Mutating a nanobody against a Cafeteria roenbergensis protein

The target is the ribosomal protein/NADH dehydrogenase domain-containing protein of Cafeteria roenbergensis.

Target sequence: MARGKTLFDVVFRMTNYGVESHVTRKCWLKHPGTFLRVTEVQPNPRDGMRGEISGVMRFRGRAAADEAPERIRSALKREWVLLWDSARNEVVVPQELKAMPQDVQDAWEVAYFAPAREASKAPGSEKVATVHTGARAISGTSAAFDERLAAGRAAVEAAADRA

Starting nanobody sequence: QVQLQESGGGLVQAGGSLRLSCAASGSISDIDLAGWYRQAPGKQREFVAISIFGSTDYAGSVKGRFTISRDNAKNTVYLQMNSLEPEDTAVYYCNVDTGDDDYWGQGTQVTVSA

Folding the sequences together gives this model.
């Protein structure tokens, strides 16, 4: 049985430690459009497989309930998968999702992947500040991908309401 | 292994309130998602409320009346139910998802009399 990846396994080899990238967990796949936007990564300098990761949650594509970054306590669970590589502007459909029932895959397409592919057509990486041992997102209006993602999602929700 | 124990159900008159509790045994420090579902006789189990980190969401029929909360120090998830209606009568189930497994409690009966 192939072992899963911790959040550290996913982000530590990415440009800017994956800050501003989108990840999800296998257990969240039953909630389409649920993902974490990574906002800060601080590797432990004595243990390159560990550290502190913070992010902002989106539940079923919605951002309304909270905007404050939180420290991710489940980062060591071996179930993290990448959805969007911010630095490469690359949308990734996880193999774990491809193994789920078709109605779940279709719901993910509506809630996340279709709008994310539309958002990825425009250039522009998020601004990230590199610190001595990690990376942190720079606040402001530079979250252009998230703005395009939200606009695309609003259009998809409006179409779903008509159906 | 996580075992869930619901409590706080019972009989209440319409307009009343109940607070359900779901206490987790075992390690709860890695619980990212907790929720409440309900099943009335002869119906499919339906979503009621979910808590995932700093986000919450509710079924439309309970929004504004029900509140989910967590106390991580006590390894407990709560559902505060206000302005109860007879249509809220069901067995209420706690759900906890730790990434590896999906855990459910045995359920607690809530009965709302007119």
């Amino acid at each position: 049985m192939a072992r899963g990846k911790t959040l550290f396994d996913v982000v530590f080899r990415m440009t800017n430690y994956g800050v501003e990238s989108h990840v999800t967990r296998k257990c969240w796949l039953k909630h389409p459009g649920t993902f974490l936007r990574v906002t800060e990564v601080q590797p432990n300098p004595r243990d390159g497989m560990r550290g502190e990761i913070s992010g902002v949650m989106r539940f079923r594509g919605r951002a309304a309930a909270d905007e404050a970054p939180e420290r991710i306590r489940s980062a060591l669970k071996r179930e993290w998968v990448l959805l969007w590589d911010s630095a490469r502007n690359e949308v990734v459909v996880p193999q774990e999702l491809k193994a789920m029932p078709q109605d779940v895959q279709d719901a993910w397409e509506v809630a996340y992947f279709a709008p994310a592919r539309e958002a990825s057509k425009a250039p522009g990486s998020e601004k990230v500040a590199t610190v001595h041992t990690g990376a942190r997102a720079i606040s402001g209006t530079s979250a252009a991908f998230d703005e395009r993602l939200a606009a695309g999602r609003a259009a998809v929700e409006a179409a779903a309401d008509r159906a | 292994q996580v075992q869930l124990q619901e409590s706080g159900g019972g009989l209440v008159q319409a307009g009343g309130s109940l607070r359900l509790s779901c206490a987790a045994s075992g390690s709860i420090s890695d619980i990212d998602l907790a929720g409440w579902y309900r099943q009335a006789p002869g119906k499919q189990r339906e979503f009621v409320a979910i808590s995932i980190f700093g986000s919450t969401d509710y079924a439309g029929s309970v929004k504004g009346r029900f509140t989910i909360s967590r106390d991580n120090a006590k390894n407990t998830v709560y559902l505060q139910m206000n302005s109860l209606e007879p249509e809220d009568t069901a067995v209420y189930y706690c759900n906890v998802d730790t990434g590896d497994d999906d855990y459910w409690g045995q359920g607690t009966q809530v009965t709302v009399s007119a």

All structures and binding effects described here are computed, not measured.

1. The first mutation puts asparagine in place of Phe53 in the binder's CDR2. The starting design has no reliable placement on the target, so the phenylalanine's contacts are unknown. The predicted effect is strongly positive, and this variant becomes the working design. Asn53 only brushes target Met57, Ile72, Arg73 and Ser74, so the benefit may come from removing a bulky ring that kept the loop from settling.

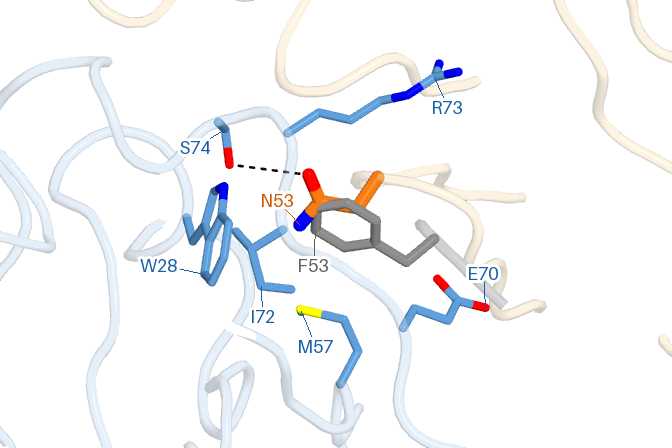
Asparagine (orange) in place of binder Phe53 (gray), with target residues including Met57, Ile72, Arg73 and Ser74 (blue). Here and below, any dashes link polar atoms that lie close in one sampled model; the text counts only contacts that most of the models share.

2. Leucine goes in place of Ile52, a CDR2 residue resting against target Trp28, Met57 and Phe59. The predicted effect is negative, and isoleucine stays. Leucine keeps the same partners, but contacts change elsewhere: binder Asp100 gains a salt bridge to target Lys77, while binder Asp30 and Tyr37 lose hydrogen bonds to target Lys77 and His31, respectively. The exchange appears unfavorable in this setting.

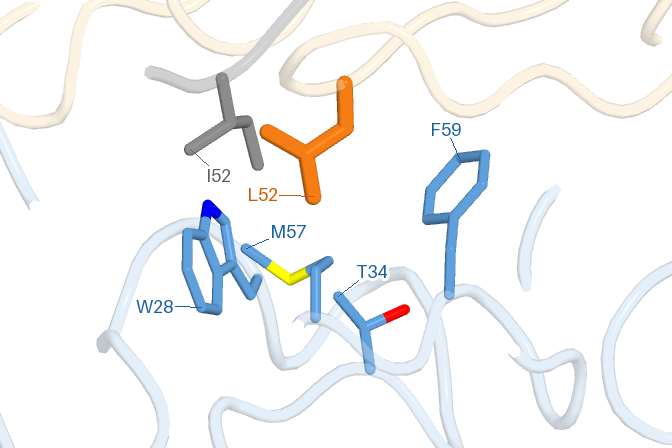
Leucine in place of binder Ile52, with target Trp28, Met57 and Phe59.

3. This trial puts phenylalanine in place of Ser55, which lies in CDR2 against target Met57 and Phe59. The prediction is strongly negative, so the mutation is dropped. The ring also reaches target Ala63 and Ala64, but the binder shifts, losing hydrogen bonds to target Trp28 and Lys77. There is probably too little room here for a large side chain.

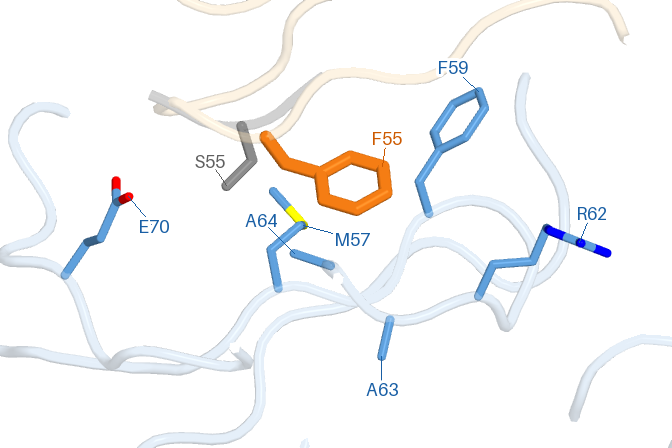
Phenylalanine in place of binder Ser55, with target Met57, Phe59, Ala63 and Ala64.

4. Next comes proline in place of Ile50, a CDR2 residue touching target His31 and Phe59. With a strongly negative predicted effect, it is set aside. Proline reaches only Phe59, the pose moves, and binder Tyr37 also loses target His31. Proline is shorter and lacks a backbone NH, so it may both reduce packing and distort the strand.

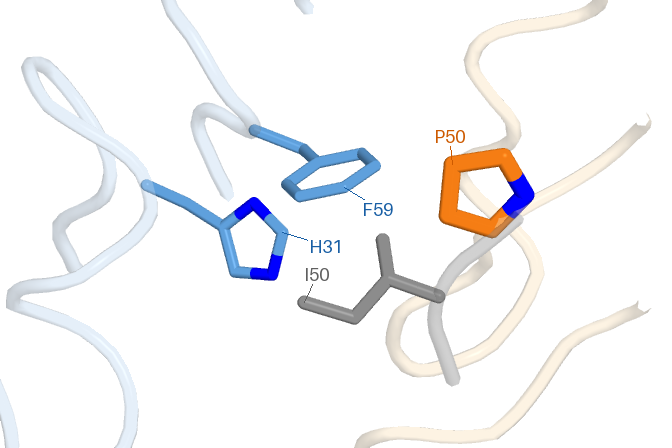
Proline in place of binder Ile50, with target His31 and Phe59.

5. In CDR1, aspartate is tried in place of Ile31, which just grazes target Lys77. The predicted effect is negative, leaving the working design unchanged. Asp31 hydrogen-bonds to target Arg25, Arg73 and Ser74, but the binder moves and its Asp32 loses a hydrogen bond to target Trp28. The new bonds may not repay that disruption and the cost of stripping water from a charge.

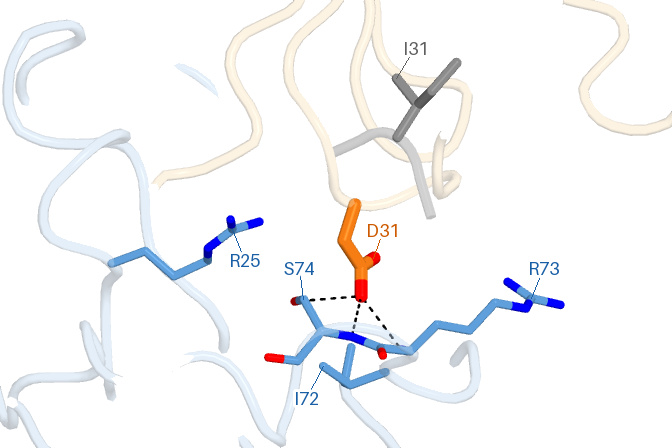
Aspartate in place of binder Ile31, with target Arg25, Arg73 and Ser74, the old binder overlaid on the new pose.

6. Two CDR2 mutations come together: serine in place of Gly54 and glutamate in place of Ser55. The glycine's backbone hydrogen-bonds to target Glu70, and Ser55 touches target Met57 and Phe59. The pair has a strongly negative predicted effect and is discarded. No dependable binding mode emerges. Crowding of the turn or repulsion from Glu70 could be responsible, but the two mutations cannot be judged separately.

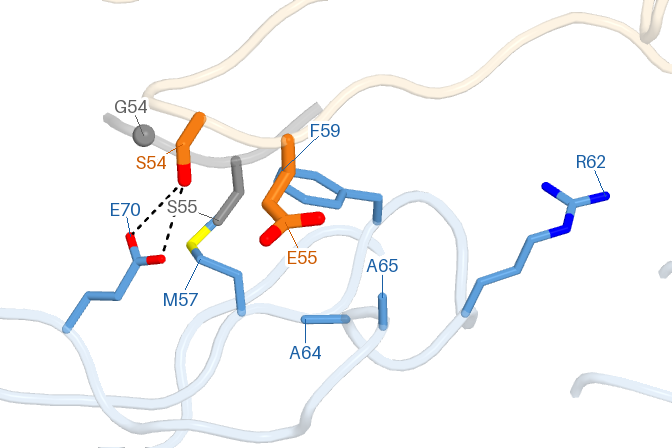
Serine and glutamate in place of binder Gly54 and Ser55, with target Met57, Phe59 and Glu70.

7. Tyrosine goes in place of Asp30, whose backbone in CDR1 hydrogen-bonds to target Lys77. The prediction comes out negative, and aspartate remains. Tyrosine leans against Lys77 without that bond. Ring packing may be a poor substitute for a polar contact with this lysine.

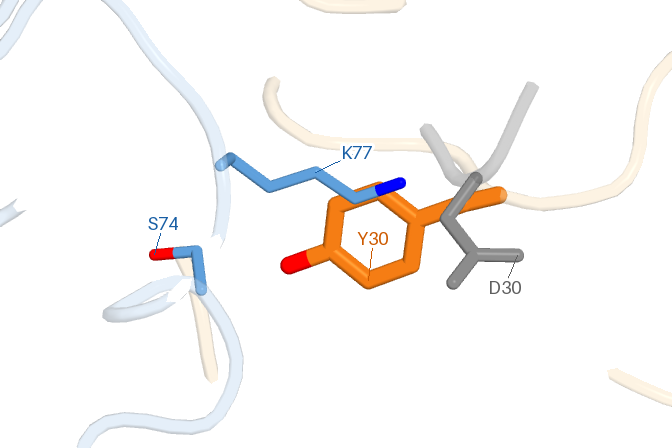
Tyrosine in place of binder Asp30, with target Ser74 and Lys77.

8. This trial combines methionine in place of Leu33 in CDR1 with phenylalanine in place of Asp57 in CDR2. The leucine touches target Trp28 and Lys30, and the aspartate touches target Phe59. The predicted effect is positive, and both mutations enter the working design. Met33 now meets target His31 and Phe59, while Phe57 spreads across target Met57, Arg58, Phe59, Arg62, Ala63 and Ala64. The pose shifts, bringing framework Phe47 onto target Phe59 and Arg62, while binder Asp30 and Tyr37 lose their hydrogen bonds to target Lys77 and His31. Broader nonpolar burial is a likely reason for the gain, though this trial credits neither mutation alone.

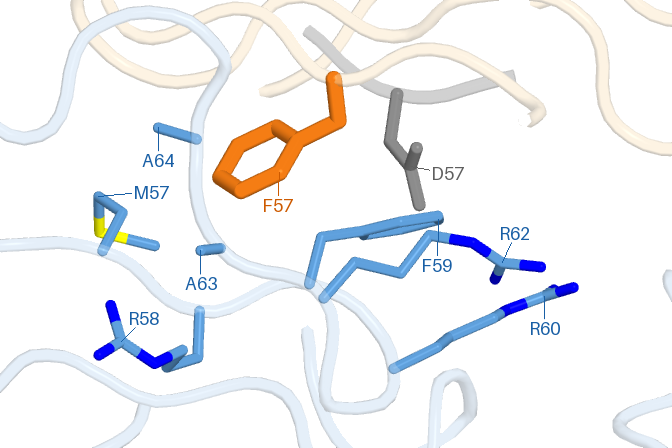
Phenylalanine in place of binder Asp57, with target Met57, Arg58, Phe59 and Arg62 to Ala64.

9. Leucine is tested in place of binder Phe57, which covers target Met57 to Phe59 and Arg62 to Ala64. The computed effect is strongly negative, so phenylalanine stays. Leucine touches the same residues, although framework Arg45 loses target Ala163. The contacts hardly explain so large a drop, but a flat ring may fill this surface better than a branched chain.

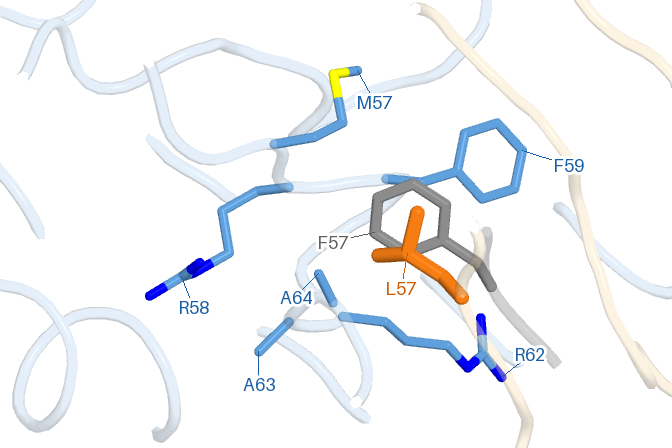
Leucine in place of binder Phe57, with target Met57 to Phe59 and Arg62 to Ala64.

10. Serine goes in place of binder Asp30, which now has no lasting contact with the target. The predicted effect is about neutral, and the mutation is not kept. Serine finds no steady partner either, suggesting that the position matters little in this pose.

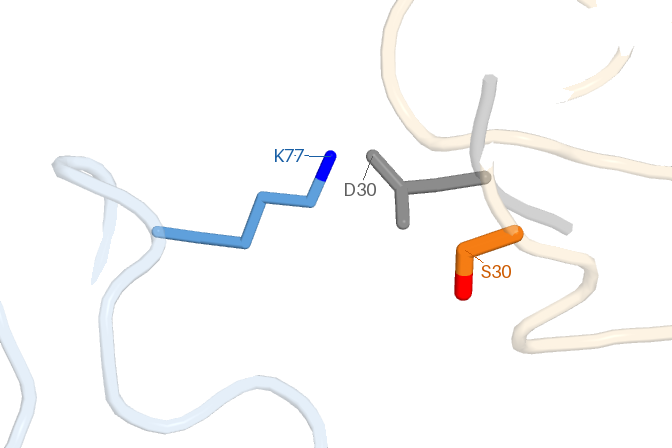
Serine in place of binder Asp30, with target Lys77.

11. Leucine is tried again in place of binder Ile52, which now touches target Trp28 and Met57. This time the predicted effect is positive, and Leu52 joins the working design. Its partners are unchanged, but neighboring binder Asn53 gains packing against target Met57 and Glu70 and a hydrogen bond to Glu70. Leucine's different branching seems to help seat the loop in the pose reached in trial 8. A mutation rejected in one background can therefore be worth retesting in another.

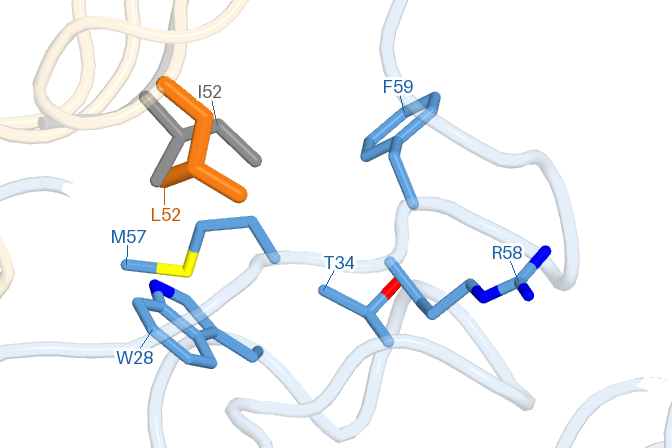
Leucine in place of binder Ile52, with target Trp28, Thr34 and Met57 to Phe59.

12. In CDR3, tryptophan goes in place of Asp97, which forms a salt bridge with target Lys30. A negative predicted effect keeps it out of the working design. The indole lies against target Cys27 and Lys30, but that packing apparently cannot make up for the lost charge pair.

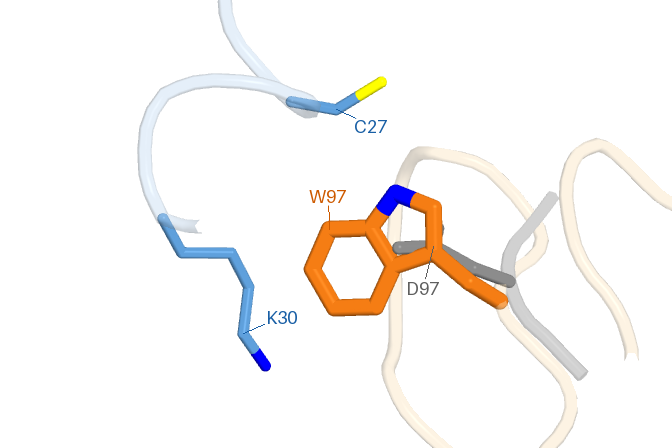
Tryptophan in place of binder Asp97, with target Cys27 and Lys30.

13. Aspartate in place of Tyr58 in CDR2 is paired with lysine in place of Gly99 in CDR3. The tyrosine rests on target Ala65, and the glycine skims target Arg25, Cys27 and Glu79. Their joint predicted effect is negative, and neither is retained. Asp58 only grazes target Arg62, and Lys99 grazes Cys27 and Glu79, so neither charge forms a salt bridge. Lost packing on Ala65 may contribute, but either mutation could carry the cost.

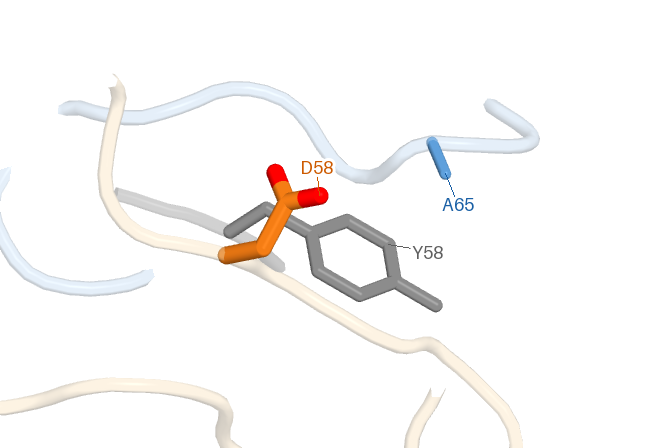
Aspartate in place of binder Tyr58, with target Ala65.

14. The original aspartate returns in place of binder Phe57, the ring spanning target Met57 to Phe59 and Arg62 to Ala64. The predicted effect is strongly negative, and the reversal is rejected. The binder can no longer be placed with confidence. Earlier designs held a pose with Asp57, so the present arrangement seems to have become dependent on the ring.

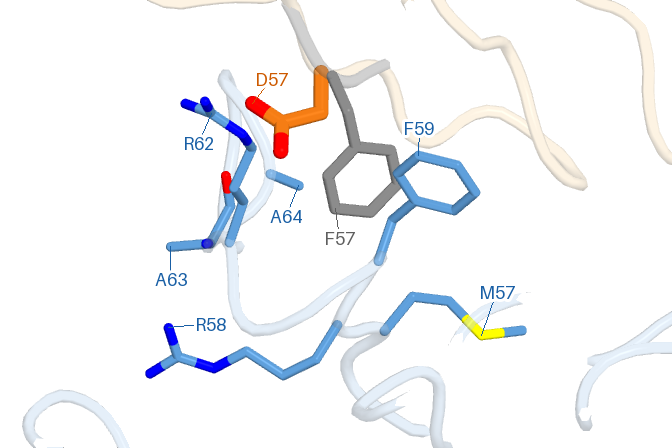
Aspartate in place of binder Phe57, overlaid on the earlier design's pose, with target Met57 to Phe59 and Arg62 to Ala64.

15. Serine is retested in place of binder Asp30, now in faint contact with target Lys77. The prediction is essentially unchanged, and Asp30 stays. Serine makes no persistent contact, so the brush with Lys77 probably contributes little.

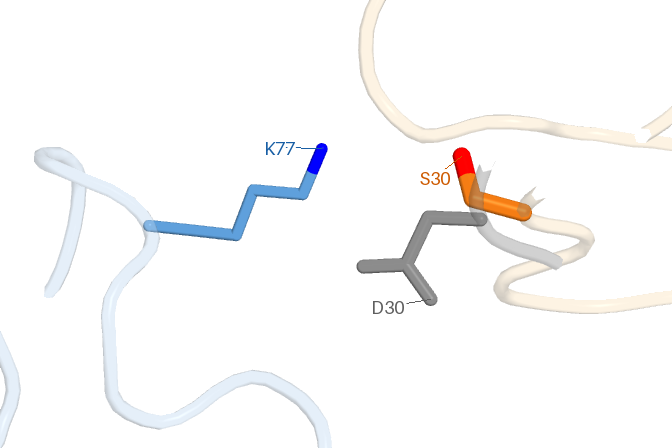
Serine in place of binder Asp30, with target Lys77.

16. Glutamate goes in place of binder Phe57, which sits against the target's Met57 to Phe59 strand and Arg62 to Ala64 loop. The modelled effect is strongly negative, and the working design stands. As with aspartate, no trustworthy pose is found. Despite its arginines, this patch appears to favor nonpolar cover over an opposite charge.

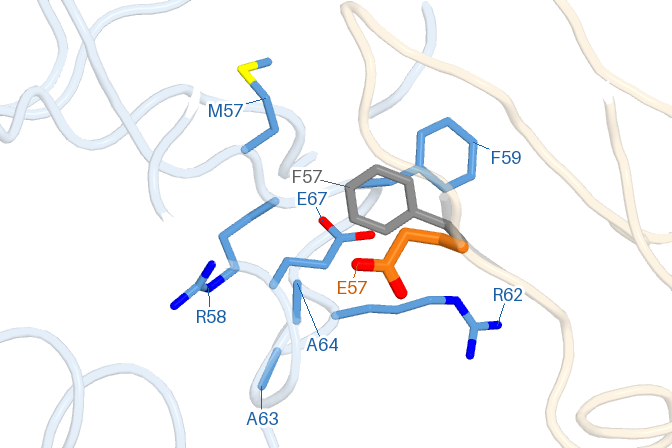
Glutamate in place of binder Phe57, with target residues including Arg58, Phe59, Arg62 and Glu67.

17. With Leu52 now present, leucine again goes in place of binder Phe57, against the same target strand and loop. The predicted effect is strongly negative, and phenylalanine is kept. Leu57 retains target Phe59 and Arg62 to Ala64 but misses Met57 and Arg58, while binder Asn53 loses hydrogen bonds to target Glu70 and Arg71. Hydrophobicity alone seems insufficient without the ring's size and shape.

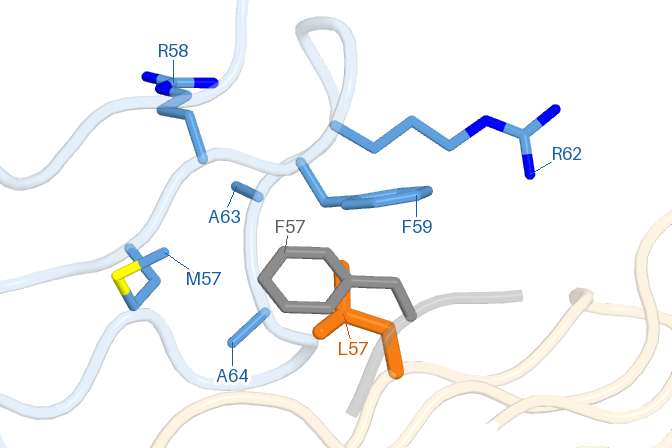
Leucine in place of binder Phe57, with target Met57 to Phe59 and Arg62 to Ala64.

The best design is the one from trial 11, carrying Met33, Leu52, Asn53 and Phe57. Its predicted binding is far better than that of the starting design, and its interface is modelled with confidence.

Final sequence: QVQLQESGGGLVQAGGSLRLSCAASGSISDIDMAGWYRQAPGKQREFVAISLNGSTFYAGSVKGRFTISRDNAKNTVYLQMNSLEPEDTAVYYCNVDTGDDDYWGQGTQVTVSA

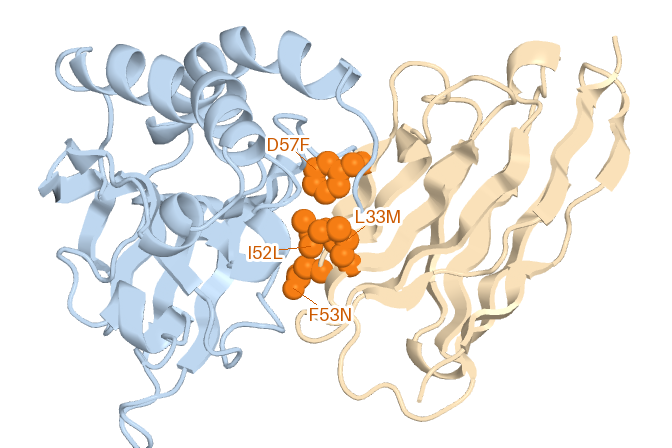
The final complex, with the target pale blue, the binder pale orange and side chains that differ from the start as orange spheres.

The predictions favor a binder that covers target Trp28, Met57 and Phe59 with nonpolar side chains, mainly from CDR2. The clearest preference is for phenylalanine at binder position 57, supported by Ile50, Met33, Phe47 and, in this pose, Leu52. Polar contacts border that core. Binder Asn53, Gly54 and Ser55 hydrogen-bond to target Glu70, binder Asp32 pairs with target Arg25, and binder Asp97 and Asp102 pair with target Lys30. Binder position 30 accepts either aspartate or serine.

On the binder, the predictions disfavor bulky rings at positions 53 and 55, proline at 50, leucine or an acid at 57, and trading the charge at 97 for bulk. They favor keeping the CDR2 turn compact and polar beside a closely fitted aromatic core.